Researcher: The target is a bacterial HEPN domain-containing protein: MNEVVREWIEKAEGDYLTAGREIEITDRPNYDAVCFHAQQCVEKLMKAVLISHGVTPPRTHGLIRLNELVQSARPAWSWPLIDFRVLDRAAVGFRYPGEAADVGEARESLDVATRLREKLLELLSDQQ

The starting binder is an antibody Fv: VH: EVKLVESEGGLVQPGSSMKFSCTASGFLFFLYDMAWVRQVPGKGLEWVANIDRDGSSTDYLDSLKSRFIISRDNAKNILYLQMSSLKSEDTATYYCAREPFMPSLYYWGQGTTLTVSS VL: DIVMTQSQKFMSTSVGDRVSVTCKASQNIRYKLAWYQQKPGQSPKALIYSANTRISGVPDRFTGSGSGTDFTLTINNVQSEDLAYFCQQFSSSGSTFGGGTKLEIK

Computed backbone of the complex, before any changes:
């Protein structure tokens, strides 16, 4: 495995772990952080997939745009766009005052990220 | 497809040692905590030991701590269980398992049977 | 260690019935509980995780409920292949299991 790809995977796993820990907090959990780190996990894994195919990931970061690039690199890859919209909406929408995720949005974001993480890691394991 | 394949079991005498291996494929082994779980005949499932993803931290069922050693080789994708001073109560089916990270799925091997009989 | 107790080791039922299998944790585990089905000679098969989330492909006749310390697996329309059920907790280092509940189907 390429060392750069391994580093992106490890950083993505750090985001996933952070989201998983934060959603378990009972006293004032930060659900915005859950949504943010769930999105970051998927973003970094998609970038790892692109790098593993010799594609330089773009600096600008919609998951839908990254999905288009992953699909171009792996034509058999297909994933419902609604899941990427869930992750991107939650992460972007909670950066400003007066907007906050609730537990339902945090659970939805983490569930989507969990399913995507499993499949993206499966793609990356094929590159060993 | 996640696949966990335990080494062949066997019949051994009390006081013997034995080592199980579990070969992992279909996932990035080095990212996952791993465990051994056993099922004693006529009893439920009993967690035996776990090991974190890089092998730096291990934990054991208290009664087994002095006799069982869990280890892993991330270069070969193999999980191990070294068992010493075996007793008849260690007779069980032993499962290799990928531990769930929340909210992840728990994956089991097919199991391998150890019989400790005088 | 967190002790998981399934107080009924055996439950008699009939095909088509509704049964509830219970699991009690010795301390609060929130929703960090999984339910498994096991058939003779097979490894455990996961049904439900996070107390109430069904694994993809698991029929909706299986329903998980509860939180904290008291958890229930409800099985609607019991079928002749419904045999043994275990709970498992994930809230600490080292996982622990309930003792299991076996359905005796008439």
């Amino acid at each position: 495995m390429n060392e750069v790809v391994r580093e992106w995977i490890e950083k993505a796993e750090g985001d996933y772990l952070t989201a998983g820990r934060e959603i378990e907090i009972t006293d004032r959990p930060n659900y915005d952080a859950v949504c943010f780190h769930a999105q970051q996990c998927v973003e970094k894994l998609m970038k790892a997939v692109l790098i593993s195919h010799g594609v330089t990931p773009p600096r600008t970061h919609g998951l839908i745009r990254l999905n288009e690039l992953v699909q171009s690199a792996r034509p058999a890859w297909s994933w419902p766009l609604i899941d990427f919209r869930v992750l991107d909406r939650a992460a972007v929408g909670f950066r400003y005052p007066g907007e906050a995720a609730d537990v339902g949005e945090a659970r939805e974001s983490l569930d989507v990220a969990t399913r995507l993480r499993e499949k993206l890691l499966e793609l990356l394991s094929d590159q060993q | 497809e996640v696949k966990l394949v335990e080494s062949e079991g066997g019949l051994v005498q009390p006081g013997s040692s034995m080592k199980f291996s579990c070969t992992a494929s279909g996932f990035l082994f080095f990212l996952y905590d791993m465990a051994w779980v056993r099922q004693v005949p006529g009893k439920g499932l009993e967690w035996v030991a776990n090991i974190d993803r890089d092998g730096s931290s291990t934990d054991y069922l208290d009664s087994l701590k002095s006799r069982f050693i869990i280890s892993r080789d991330n270069a070969k994708n193999i999980l191990y269980l070294q068992m010493s001073s075996l007793k008849s109560e260690d007779t069980a089916t032993y499962y290799c398992a990928r531990e769930p990270f929340m909210p992840s799925l728990y994956y089991w091997g097919q199991g391998t049977t150890l019989t400790v009989s005088s | 260690d967190i002790v998981m107790t399934q107080s009924q080791k055996f439950m008699s039922t009939s095909v088509g019935d509704r049964v509830s299998v219970t699991c009690k944790a010795s301390q609060n585990i929130r929703y960090k509980l999984a339910w498994y089905q096991q058939k003779p000679g097979q490894s455990p098969k996961a049904l439900i995780y996070s107390a109430n989330t069904r694994i993809s492909g698991v029929p909706d006749r299986f329903t998980g409920s509860g939180s904290g310390t008291d958890f229930t697996l409800t099985i609607n329309n019991v079928q002749s292949e419904d045999l043994a059920y275990f709970c498992q907790q994930f809230s600490s280092s080292g996982s622990t299991f309930g003792g299991g509940t076996k359905l005796e189907i008439k």

Where does it sit?

Modeller: On a mostly helical surface that mixes hydrophobic residues (I9, Y16, L17, L121) with charged ones (E24, R107, D111, E118). Binder residues carry HC or LC, for heavy or light chain, numbered sequentially along each; unmarked residues are the target's. All structures and binding effects here are computed and would need experimental confirmation.

Researcher: The first round pairs HC F101L with LC Y31F. HC F101 packs against Y16 and L17, while LC Y31 hydrogen-bonds to E24 and rests on R107. Is predicted binding better, or not?

Modeller: Better, yes, so this becomes the current lead. Both replacements keep the packing, though the hydrogen bond goes with the hydroxyl. Elsewhere, HC R53 gains a salt bridge to E10 and LC R30 loses one to E24. Leucine may fit more comfortably, but the mutations share the credit.

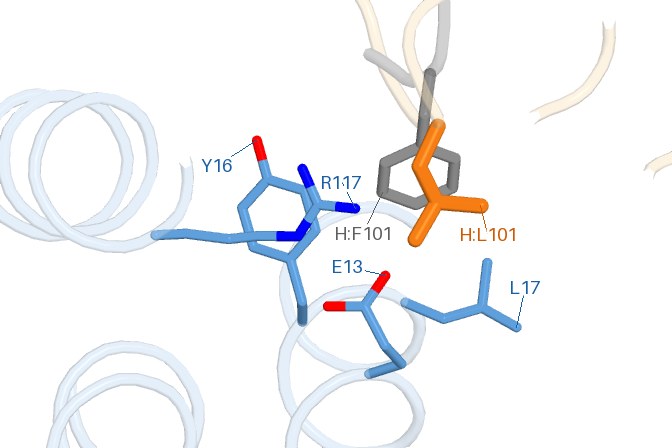
HC F101L near Y16 and L17, with the old side chain gray, the new one orange and target residues blue. Throughout, dashed lines are the polar contacts of just the one model drawn; the text follows the consensus of the predictions, so the two can differ.

Researcher: HC R98, in CDR-H3, forms a salt bridge with E118. What does HC R98H do to predicted affinity?

Modeller: Lowers it sharply, leaving no reliable binding pose. Histidine is shorter and mostly neutral, so it probably cannot sustain that bridge.

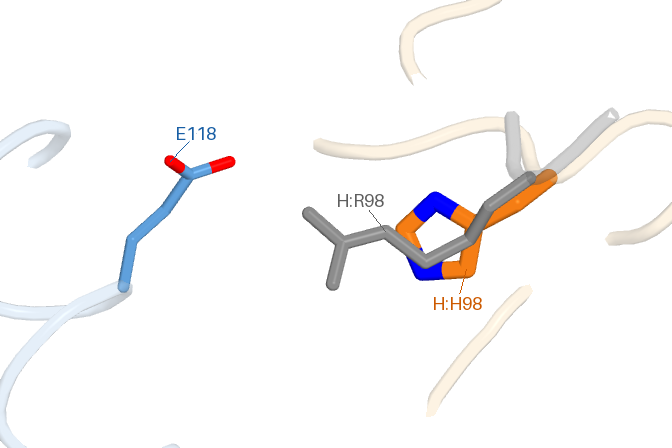
HC R98H beside E118.

Researcher: HC L101 lies against Y16 and L17. Briefly: HC L101Y and binding?

Modeller: Impairs it, in the prediction. Tyrosine touches the same two residues, so the contacts don't explain the drop. A bulky, polar-tipped ring may suit this patch less than leucine.

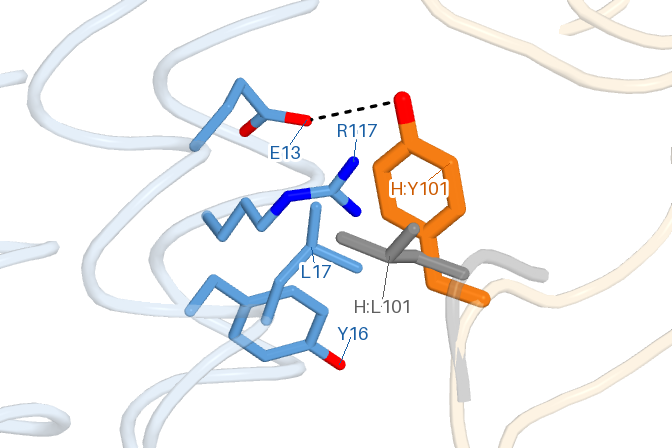
HC L101Y near Y16 and L17.

Researcher: LC K32 packs against E24 and pairs with its charge; framework residue LC Y49 grazes D111. Does LC K32L with LC Y49M represent an improvement?

Modeller: No, a large predicted regression, with no dependable pose. Removing the positive charge beside E24 is a plausible cause, though the methionine could contribute.

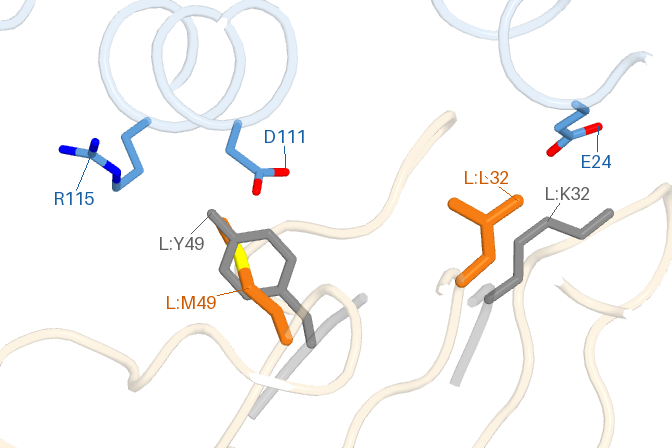
LC K32L and LC Y49M, with E24, D111 and R115.

Researcher: HC L101F restores the original ring against Y16 and L17, and LC K32F replaces the lysine paired with E24. Is predicted binding better, or not?

Modeller: Not. It's worse. HC F101 adds contact with G20, and LC F32 still touches E24 but cannot form a salt bridge. Either the lost charge or the returning ring could be responsible.

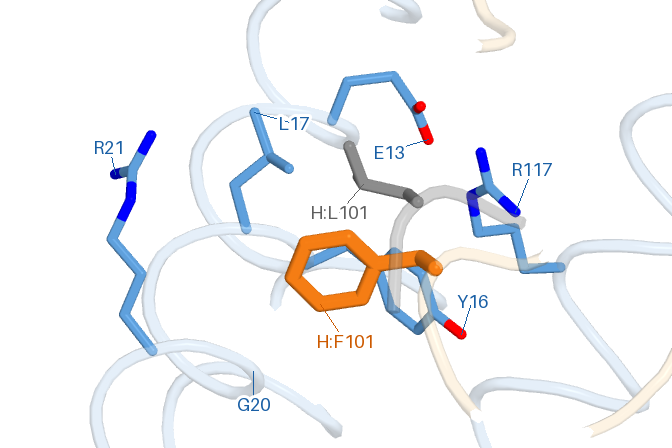
HC L101F near Y16, L17 and G20.

Researcher: HC L28, in CDR-H1, nestles against M1, L124 and S125, and HC L101 against Y16 and L17. What do HC L28T and HC L101Q together do to affinity?

Modeller: Lower it greatly, by prediction, and the pose becomes uncertain. Both put polar groups on largely hydrophobic patches, which probably weakens packing, but their effects can't be separated.

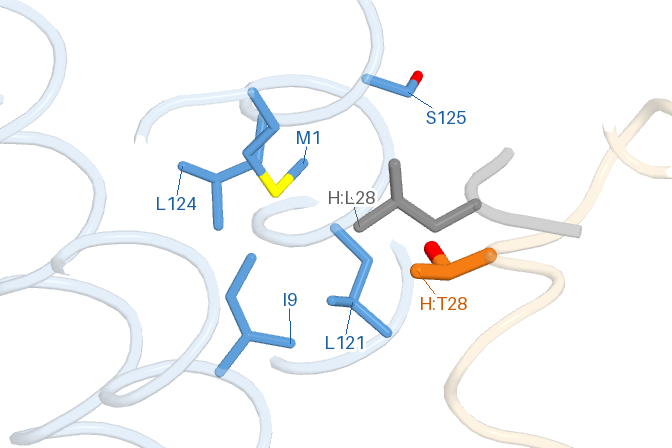
HC L28T near M1, L124 and S125.

Researcher: HC L28Y changes that same leucine, alongside LC S50H, where the serine has a backbone hydrogen bond with R107. Briefly: this pair and binding?

Modeller: Predicted to impair it badly, with no convincing pose. Both side chains grow, so crowding at either site is possible.

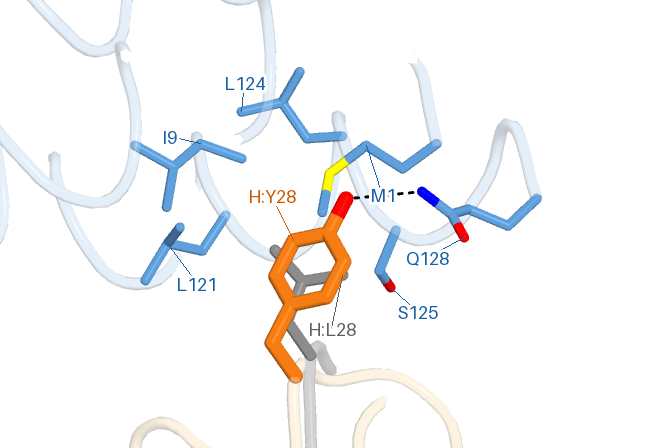
HC L28Y near M1, L124 and S125.

Researcher: HC G26 only brushes E122 and S125, while HC R98 holds E118. Is HC G26N with HC R98N an improvement?

Modeller: No, a severe predicted regression, again without a trustworthy pose. Neutral asparagine cannot form the salt bridge, echoing the histidine result, although losing a flexible glycine may also matter.

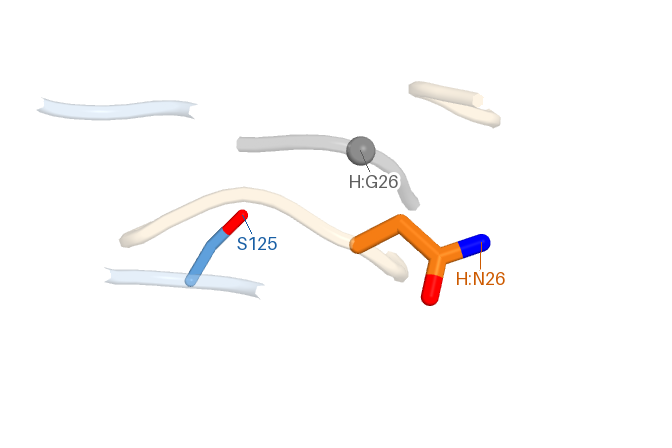
HC G26N beside S125.

Researcher: HC R53, in CDR-H2, forms a salt bridge with E10. Is predicted binding better after HC R53N, or not?

Modeller: Not. It's worse. Asparagine makes no lasting contact with the target, presumably lacking the reach and charge to engage this acidic spot.

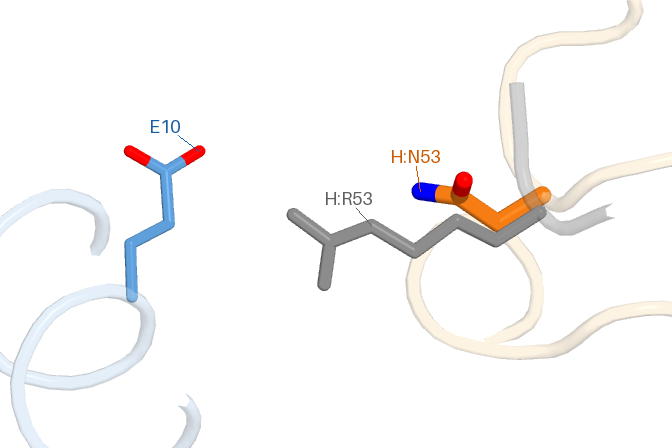
HC R53N near E10.

Researcher: LC T53, in CDR-L2, hardly reaches D111. What does LC T53F do to predicted affinity?

Modeller: Raises it, and the current lead takes on this mutation. The phenylalanine packs against R107 and D111, and LC S50 gains another hydrogen bond to R107. The ring probably covers surface that threonine left open; arginine's flat, charged end is a good partner for aromatics.

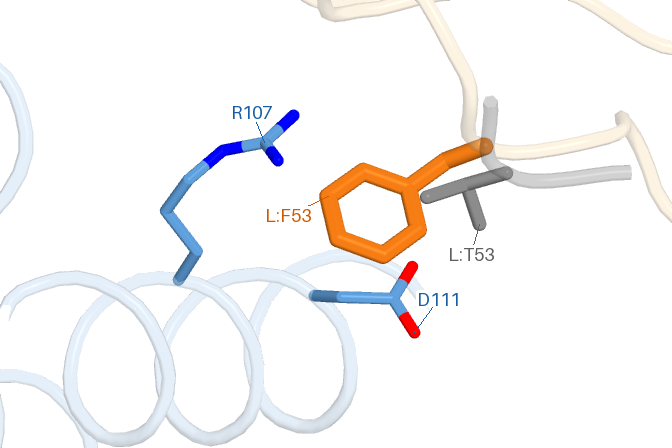
LC T53F near R107 and D111.

Researcher: LC Y49 now hydrogen-bonds to D111 and leans on T114. Briefly: LC Y49A and binding?

Modeller: No real effect is predicted, so the current lead keeps tyrosine. Alanine loses both contacts, and the extra LC S50 hydrogen bond disappears too. These interactions apparently contribute little overall.

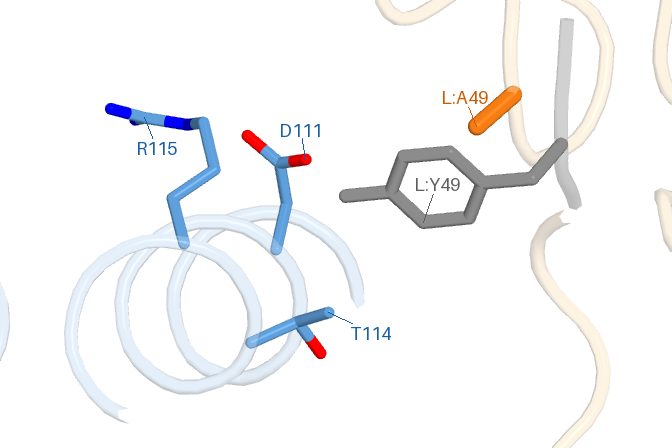
LC Y49A near D111 and T114.

Researcher: HC R98K swaps the arginine paired with E118 for another positive residue. Does that represent an improvement?

Modeller: No, a large regression in predicted binding, even though lysine keeps the salt bridge. The contacts don't account for it. Since histidine and asparagine variants also fare badly, the site may need arginine's reach and broad hydrogen-bonding end as well as its charge.

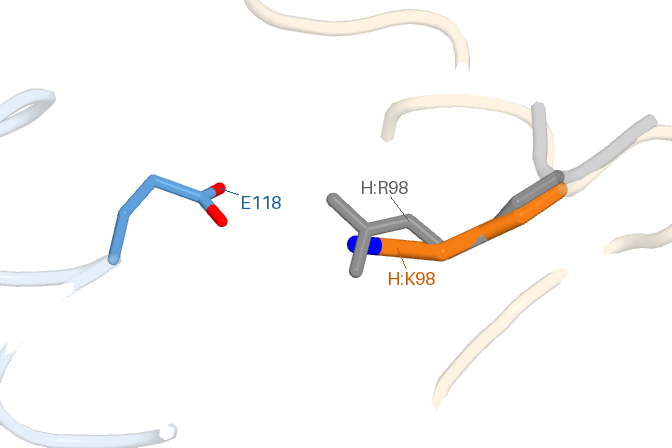
HC R98K beside E118.

Researcher: Neither HC P100, in CDR-H3, nor LC S92, in CDR-L3, touches the target consistently. Is predicted binding better after HC P100L with LC S92E, or not?

Modeller: Better, yes, and both join the current lead. HC L100 packs against T114 and E118, while LC E92 still makes no stable contact. HC Y32 gains a hydrogen bond to E118, and HC R53 switches from E10 to E13 and touches L17. Leucine filling unused space is the likelier explanation, but neither mutation appears alone.

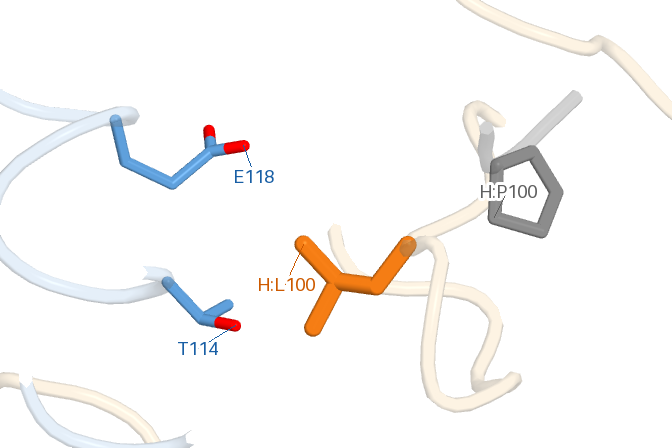
HC P100L near T114 and E118.

Researcher: HC L31 packs against I9, E13 and L121, with a backbone hydrogen bond to R117. What does HC L31V do to predicted affinity?

Modeller: Nothing meaningful; it holds steady, and leucine stays. The shorter valine retains only the E13 contact, and the contacts don't reveal why that costs so little.

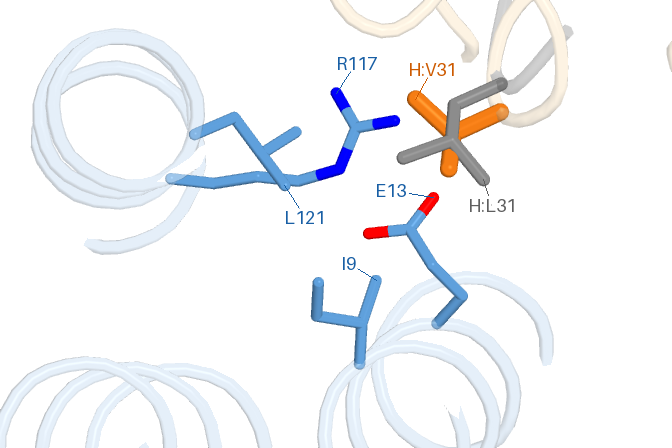
HC L31V near I9, E13, R117 and L121.

Researcher: Which design comes out best overall?

Modeller: The one carrying HC P100L, HC F101L, LC Y31F, LC T53F and LC S92E: VH: EVKLVESEGGLVQPGSSMKFSCTASGFLFFLYDMAWVRQVPGKGLEWVANIDRDGSSTDYLDSLKSRFIISRDNAKNILYLQMSSLKSEDTATYYCARELLMPSLYYWGQGTTLTVSS VL: DIVMTQSQKFMSTSVGDRVSVTCKASQNIRFKLAWYQQKPGQSPKALIYSANFRISGVPDRFTGSGSGTDFTLTINNVQSEDLAYFCQQFSESGSTFGGGTKLEIK

It is predicted to bind far better than the start, with a confidently modelled interface.

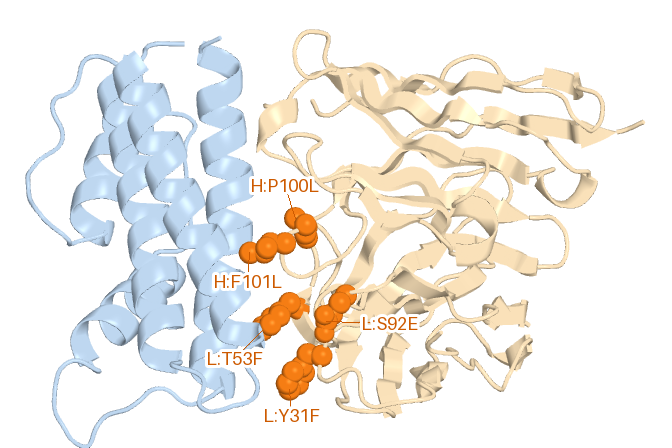
The final complex, with the target pale blue, the binder pale orange and side chains that differ from the start as orange spheres.

Researcher: So what does this target want from a binder?

Modeller: The predictions favor positive side chains facing its glutamates: arginine specifically at HC 98 for E118, arginine at HC 53 for E10 or E13, and probably lysine at LC 32 for E24. They also favor nonpolar packing: phenylalanine at LC 53 against R107 and D111, leucine at HC 101 against Y16 and, on evidence from paired mutations only, leucine at HC 28 and HC 100. LC 49 and HC 31 tolerate smaller residues, without gain. The changes to avoid are neutralizing those positive charges, substituting lysine at HC 98, and putting tyrosine, or possibly other bulky or polar groups, at HC 101 or HC 28.